Side-chain swaps in a nanobody against an Mrr-like domain

A tryptophan, with the largest ring system of any amino acid, sits partway along a helix in the target, a bacterial restriction system protein Mrr-like N-terminal domain-containing protein. The binder was a nanobody of 114 residues. All structures here were predicted, and every rise or fall in binding reflects a model's assessment of the interface, not a measurement.

Target sequence: MAVPNFQEFFWPLLELASDGQEHTLTEAAEVVARRFGLTEAERNEPLPSGKQTRFWNRLSWARTYLQKAQLLASAGRARFRITERGRKVLEEHPPALDVSYLLE

Starting nanobody: QVQLQESGGGLVQAGGSLRLSCAASGSVFESEDPGWYRQAPGKQREFVAISDDDETMYAGSVKGRFTISRDNAKNTVYLQMNSLEPEDTAVYYCNVFDDETEYWGQGTQVTVSA

The two are predicted to dock like this:
């Protein structure tokens, strides 16, 4: 019941954005938490600093990796949307979408 | 401009240990998320580990065997590699996770013999 490795969030984030609309990380957090069946304790587990939850931090890492790989683009403050490259990745449906794949 | 220099690689027998270091010019590790990556001959560069102020994350293949750590006073990040396997043979790179530009060091060779 631990919060997943951030790489597990790549595909769900890309799927959320597949409608081509702008999304926020706050909205994505709700969708992703339900998809993984996270409990309230898991969703709200604070990091040692107390400033953010473990779930939020890992989801943020995932969003940033997807942006650096140009599968998502920033759509203004705290918003993102899928790119044409991100759509092609969804269509290809690779067996694993992980950091190694994104570094290509 | 940030310069990264990896060191600590070498030849080791399976089951052995090595500690890699990555020194940066400046205080970049205090505000950024340092990470380790590796590239075996003929393969793509792959993720090994990343750290921020609060937590670390590892590739599944190295979890439990490798530990990322850092010393901000020395502007250095480390990768302690234990229980090494021949499949860990690769050039190891550190980087700083930055939205605009990725800086990669020159890499340090790790070779694990059977």
């Amino acid at each position: 019941m631990a919060v997943p490795n951030f790489q597990e969030f790549f595909w769900p984030l890309l799927e959320l954005a597949s409608d081509g609309q702008e999304h926020t990380l706050t909205e994505a957090a709700e969708v992703v938490a339900r998809r993984f069946g996270l409990t309230e304790a898991e969703r709200n587990e604070p990091l040692p600093s107390g400033k953010q939850t473990r779930f939020w931090n890992r989801l943020s890492w995932a969003r940033t990796y997807l942006q650096k790989a140009q599968l998502l683009a920033s759509a203004g403050r705290a918003r993102f949307r899928i790119t044409e490259r991100g759509r092609k990745v969804l269509e290809e449906h690779p067996p694993a979408l992980d950091v190694s794949y994104l570094l290509e | 401009q940030v310069q990264l220099q990896e060191s600590g690689g070498g030849l080791v027998q399976a089951g052995g240990s090595l500690r890699l270091s990555c020194a940066a010019s400046g205080s970049v590790f205090e505000s950024e998320d340092p990470g380790w990556y590796r590239q075996a001959p003929g393969k793509q560069r792959e993720f090994v580990a990343i750290s921020d102020d609060d937590e670390t994350m590892y590739a599944g293949s190295v979890k439990g065997r490798f530990t990322i750590s850092r010393d901000n006073a020395k502007n250095t990040v480390y990768l302690q590699m234990n229980s090494l396997e021949p499949e860990d043979t690769a050039v190891y790179y550190c980087n700083v996770f930055d939205d605009e530009t990725e800086y990669w060091g020159q890499g340090t060779q790790v070779t694990v013999s059977a």

Residues are numbered sequentially along each chain, not by an antibody scheme. Each variant was made from the current lead, the best design up to that point, and compared with it. The first lead was the starting nanobody, which the model could not place on the target with confidence.

1. M57G+D99N, in the nanobody's CDR2 and CDR3 loops, lowered computed binding. The swaps removed a flexible hydrophobic side chain and neutralized an acid. Neither design had a reliable pose, so no particular contact could account for the drop.

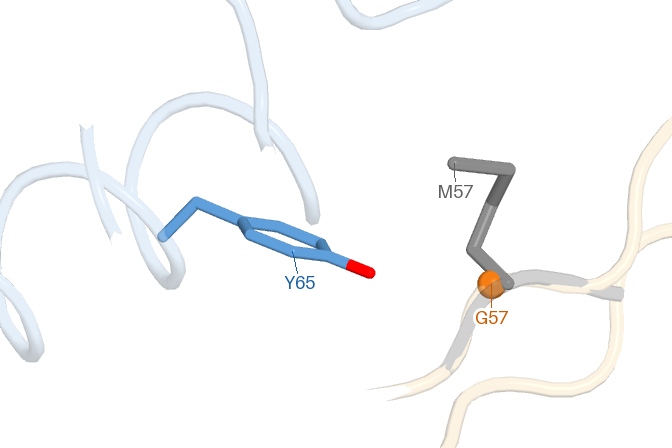
M57G near target Y65, with the old side chain in gray, the new one in orange and target residues in blue, as in all the close-ups. These views use one predicted model apiece and draw its polar contacts as dashes; only those that persist from model to model count as bonds in the text.

2. F97L sent computed binding down. This CDR3 swap kept the position hydrophobic while trading a flat aromatic ring for a smaller, branched side chain. The nanobody's placement remained uncertain, and the starting design stayed in the lead.

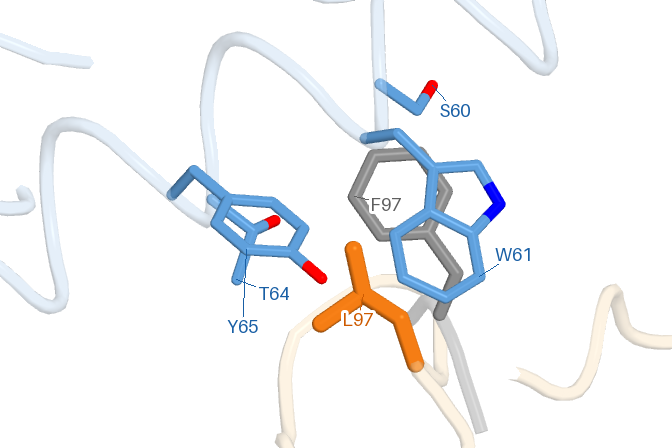
F97L with target S60, W61, T64 and Y65.

3. With I50F+E55W, computed binding fell. Both swaps put aromatic rings into CDR2, one at the cost of a negative charge. Such rings can bury a lot of surface when they fit, but no dependable binding mode emerged here.

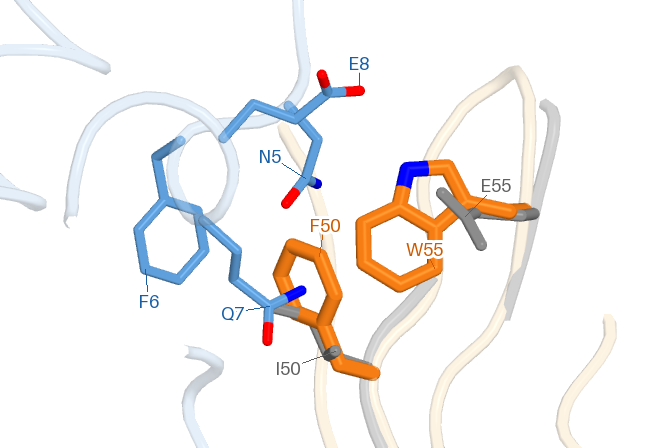
I50F+E55W with target N5, F6, Q7 and E8.

4. D33G+F97P also reduced computed binding. Glycine tends to loosen a backbone, here in CDR1, while proline restricts one, here in CDR3. With the pose still unresolved, neither effect could be tied to the result.

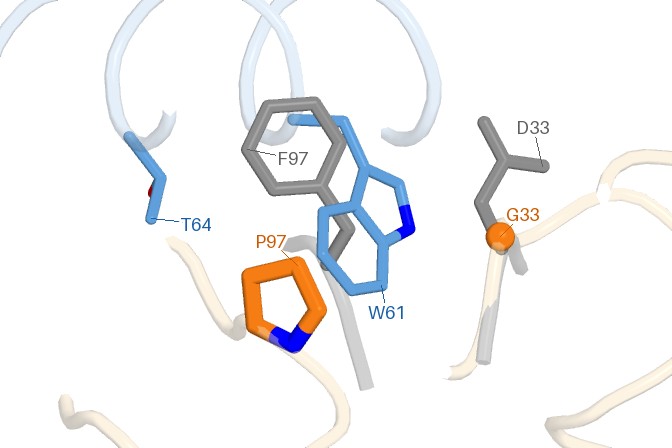
D33G+F97P with target W61 and T64.

5. For D33R+Y58F, computed binding went down. The first swap reversed a charge in CDR1, and the second removed a hydroxyl from a CDR2 ring. The model again offered no trustworthy contacts to interpret.

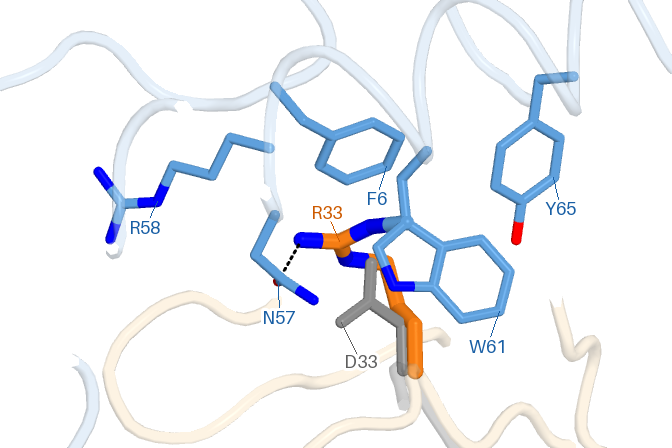
D33R with target F6, N57, R58, W61 and Y65.

6. D52I+E55L weakened computed binding. Two CDR2 acids became aliphatic residues, making the loop greasier and less negative, but this did not give the nanobody a well-defined place on the target.

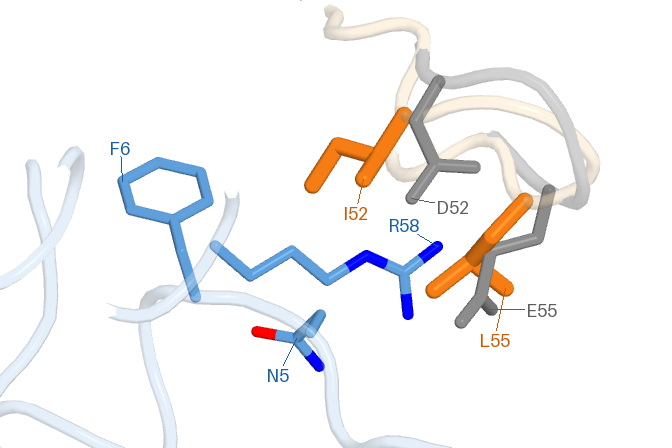
D52I+E55L with target N5, F6 and R58.

7. D52R brought computed binding down. A long, positive side chain replaced a short, negative one in CDR2. The docking stayed too uncertain to show why, and the starting design remained the current lead.

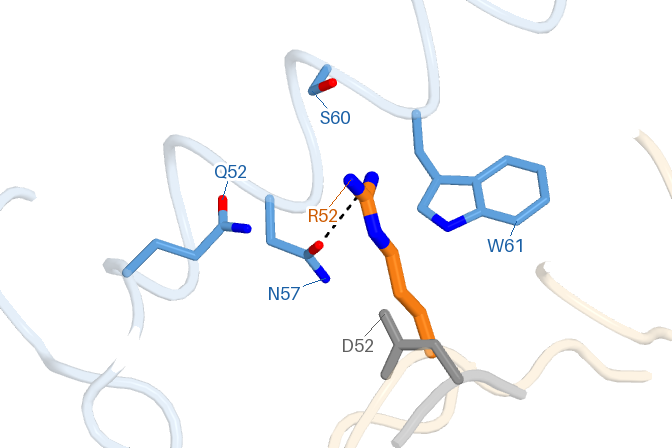
D52R with target Q52, N57, S60 and W61.

8. F97L+E102G, both in CDR3, raised computed binding sharply, and the nanobody now had a credible pose. Its L97 packed against target T64 and Y65 and made a backbone hydrogen bond to target K68, while its G102 had no lasting contact. Because F97L alone had lost ground in variant 2, E102G made the difference, at least alongside the leucine. The effect was probably indirect: glycine may have let the loop bend differently, or removed an unhelpful charge. This variant became the current lead.

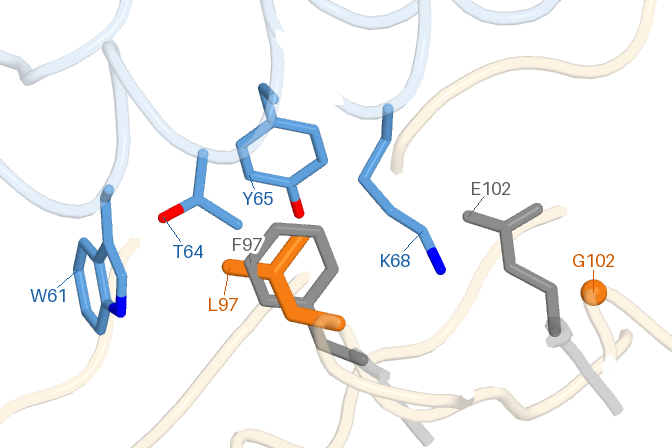
F97L+E102G with target W61, T64, Y65 and K68.

9. D33I caused a steep fall in computed binding. In the current lead, this CDR1 aspartate formed a hydrogen bond with target W61, whose ring NH is a natural donor for a carboxylate. An isoleucine side chain cannot accept that bond, and the pose became unreliable. The result suggested that a polar partner for the tryptophan mattered more here than hydrophobic surface.

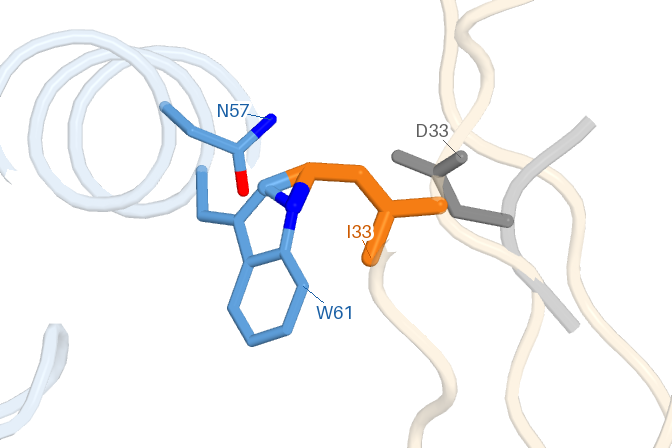
D33I with target N57 and W61.

10. With M57W+L97W, computed binding dropped a long way. Nanobody M57 had nestled against target N5, F6, R58 and W61, and nanobody L97 against target T64 and Y65. With tryptophan at both positions, the model lost confidence in the pose. Crowding was a plausible cause, though either swap or both could have been responsible.

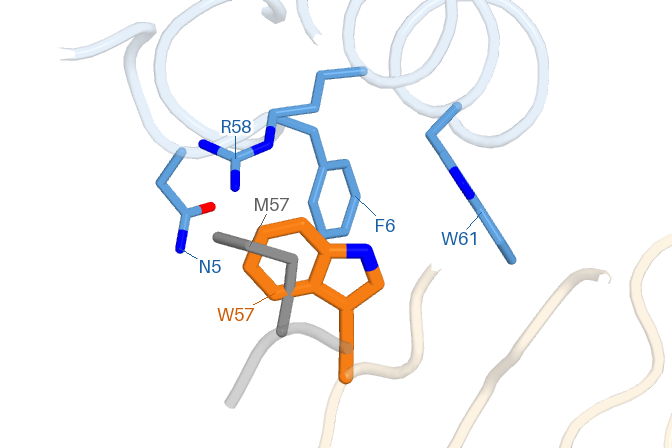
M57W with target N5, F6, R58 and W61.

11. D33L+E55D cut computed binding heavily and left no convincing pose. Nanobody E55 had formed salt bridges with target R54 and R58, a hydrogen bond with target N57, and packing contacts with target L47, R58 and W61. Aspartate kept that charge on a shorter arm, whereas leucine at nanobody position 33 removed the hydrogen-bond partner of target W61. Variant 9 made D33L the likelier culprit, although this pair did not prove it.

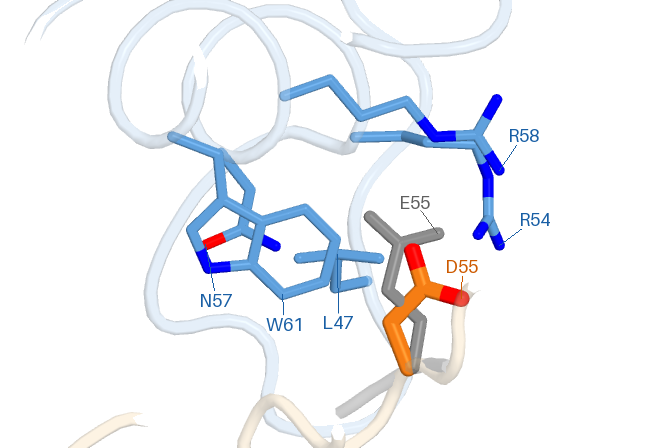
E55D with target L47, R54, N57, R58 and W61.

12. E55H drove computed binding far down. Histidine is usually uncharged at neutral pH, so it could not replace the glutamate's salt bridges to target R54 and R58, and no reliable pose survived. This single swap pointed to a need for negative charge where CDR2 faced those arginines.

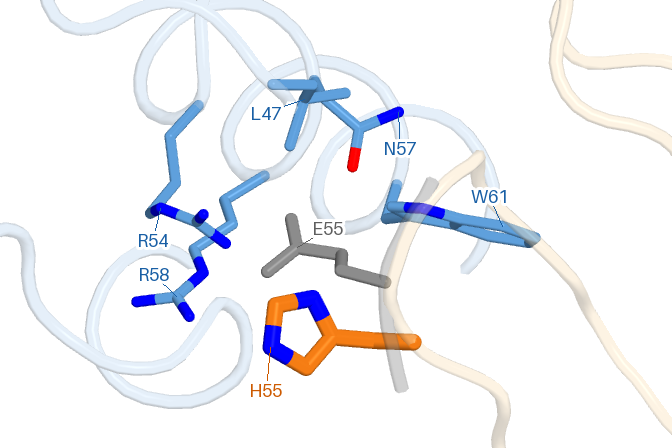
E55H with target L47, R54, N57, R58 and W61.

13. Under E55D+L97I, computed binding declined, though the pose held. Nanobody D55 retained the salt bridges to target R54 and R58, but lost the hydrogen bond to target N57 and the packing against R58. Nanobody I97 still lay against target T64 and Y65, without the backbone bond to K68, and nanobody M57 slipped away from target W61. The cost could not be divided between the swaps, and variant 8 stayed in the lead.

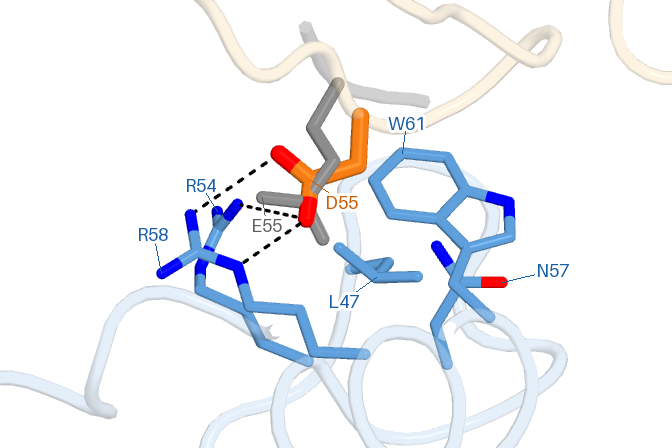
E55D with target L47, R54, N57, R58 and W61.

14. E55D+M57D increased computed binding. Nanobody D55 kept both arginine salt bridges and packed on target L47, R54 and W61. Nanobody D57 preserved the methionine's packing partners while adding a salt bridge to target R58 and hydrogen bonds to target N5 and the backbone of F6. New backbone hydrogen bonds also linked nanobody R45 to target S100, nanobody T56 to target R58, and nanobody Y58 to target N5. The richer polar network around D57 offered the likeliest explanation, but M57D was never tested alone. Both swaps entered the current lead.

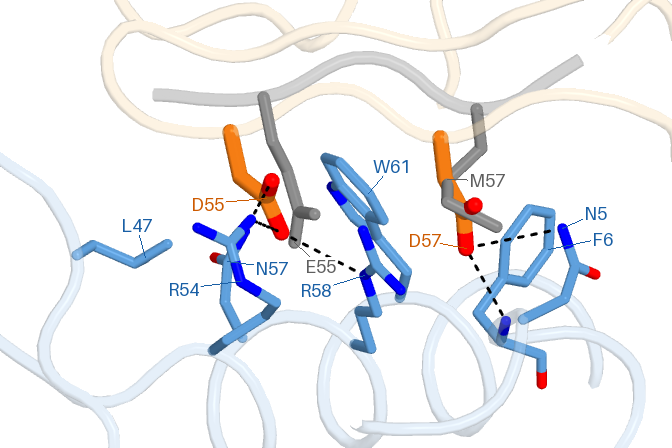
E55D+M57D with target N5, F6, L47, R54, N57, R58 and W61.

15. D52N+L97E pushed computed binding down sharply. Nanobody N52 kept the aspartate's hydrogen bond to target N57 and its packing on W61. Nanobody E97 still met target T64 and Y65, but the backbone bond to K68 disappeared. New contacts even appeared elsewhere, including a hydrogen bond from nanobody D55 to target N57, so the contacts alone did not explain so large a fall. Burying a charge in place of leucine may have been costly, as may removing an acid from CDR2.

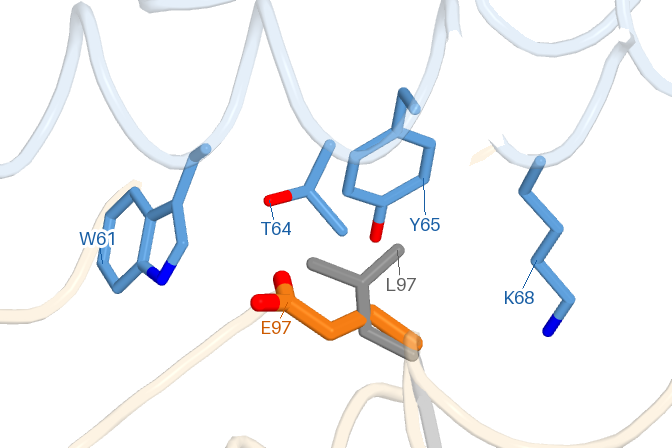
L97E with target W61, T64, Y65 and K68.

16. S51T lifted computed binding. Threonine added a methyl group at a CDR2 position that only grazed target W61, both before and after the swap. The new contact lay elsewhere, between the nanobody's framework residue F47 and target Q7. The branched side chain may have steadied the base of the loop, but the contacts gave no direct explanation. T51 was carried forward.

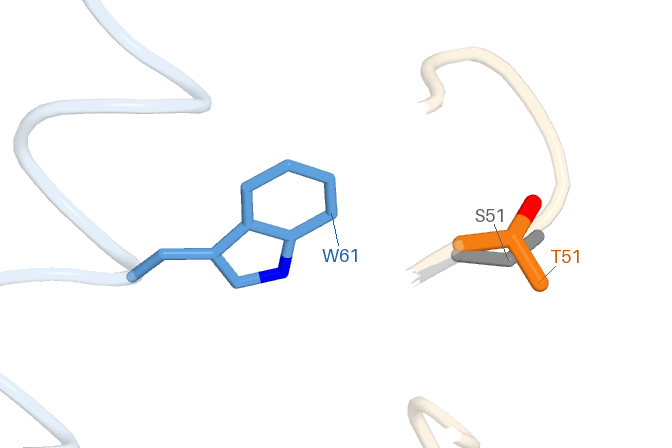
S51T with target W61.

17. With E100L, computed binding went up. The CDR3 glutamate had made no consistent contact, whereas the leucine packed against target Y65, a suitable partner for a nonpolar side chain. The loop also appeared to shift: nanobody V96, L97 and D99 gave up their backbone hydrogen bonds to target K68, and nanobody D98 formed a salt bridge with that lysine. The new packing and charge pairing apparently outweighed the lost bonds, and this variant became the current lead.

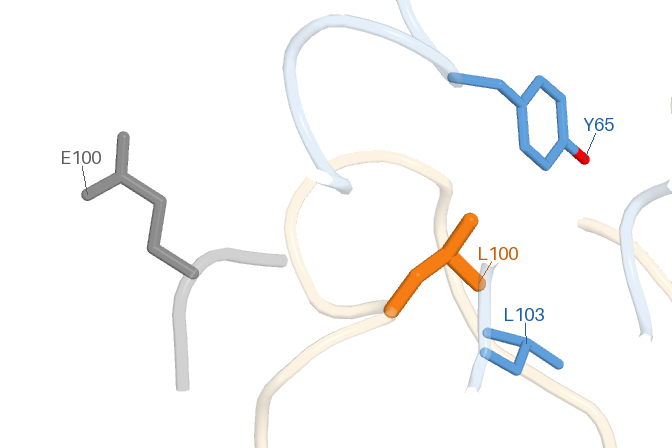
E100L with target Y65 and L103.

18. I50Y+D57V produced a large drop in computed binding, and the pose could no longer be trusted. Nanobody I50 had sat against the rings of target F6, W61 and Y65, where a tyrosine may have been too bulky. Valine at nanobody position 57 could reproduce neither the aspartate's salt bridge to target R58 nor its hydrogen bonds to target N5 and F6. Either change could have done the damage, and neither was kept.

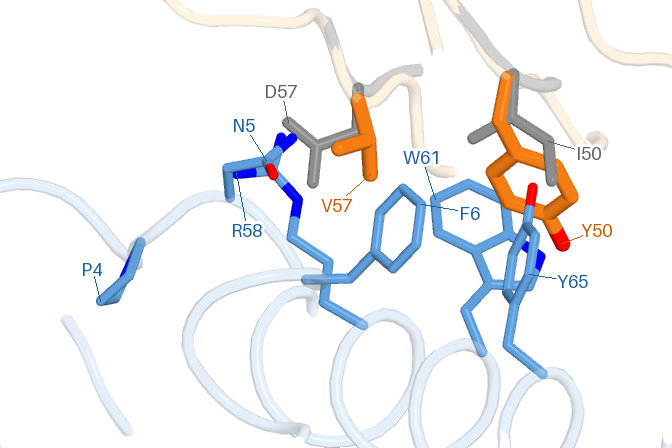
I50Y+D57V with target P4, N5, F6, R58, W61 and Y65.

The best design overall was variant 17, carrying S51T+E55D+M57D+F97L+E100L+E102G. Its computed binding was far above that of the starting nanobody, and its interface was predicted with confidence.

Final nanobody: QVQLQESGGGLVQAGGSLRLSCAASGSVFESEDPGWYRQAPGKQREFVAITDDDDTDYAGSVKGRFTISRDNAKNTVYLQMNSLEPEDTAVYYCNVLDDLTGYWGQGTQVTVSA

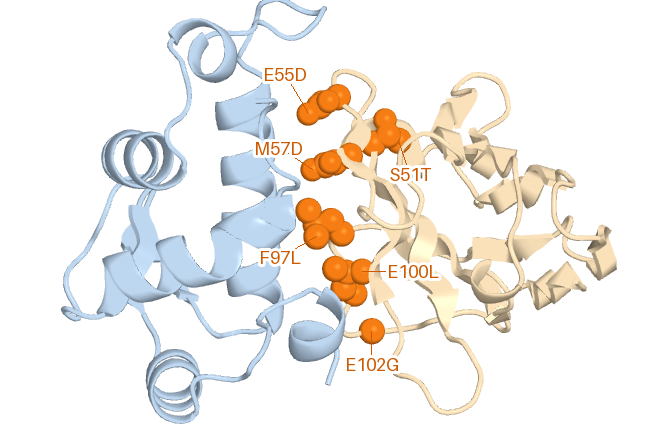
The whole final complex, with the target in pale blue, the nanobody in pale orange and the side chains that differ from the start as orange spheres.

The predictions favored a binder that surrounded target W61 with both polar and nonpolar partners. Nanobody D33 supplied a hydrogen bond to it, I50 packed against it and the neighboring target rings F6 and Y65, and D52 lay against it while bonding to target N57. Toward target R54 and R58, the preference was for acids. Aspartates at nanobody positions 55 and 57 formed the salt bridges, with D57 also bonding to target N5 and F6, and nearby nanobody D54 hydrogen-bonded to target S49.

Around target T64 and Y65, the predictions favored medium-sized hydrophobic side chains, namely leucines at nanobody positions 97 and 100, with nanobody D98 pairing with target K68. Nanobody T51 and G102 seemed to help indirectly. The framework contributed too, though it was never varied: its Y37, Q44, R45, F47 and W104 together covered target V99, S100, L103 and E104, with Y37 also bonding to target Y65.

The clearest things to avoid, by computed binding, were an aliphatic residue in place of nanobody D33 and the loss of the acid at position 55. Large aromatics at nanobody positions 50, 57 or 97, valine at 57, asparagine at 52, and glutamate or isoleucine at 97 also appeared in disfavored variants, but only in paired swaps, so those cautions were less certain.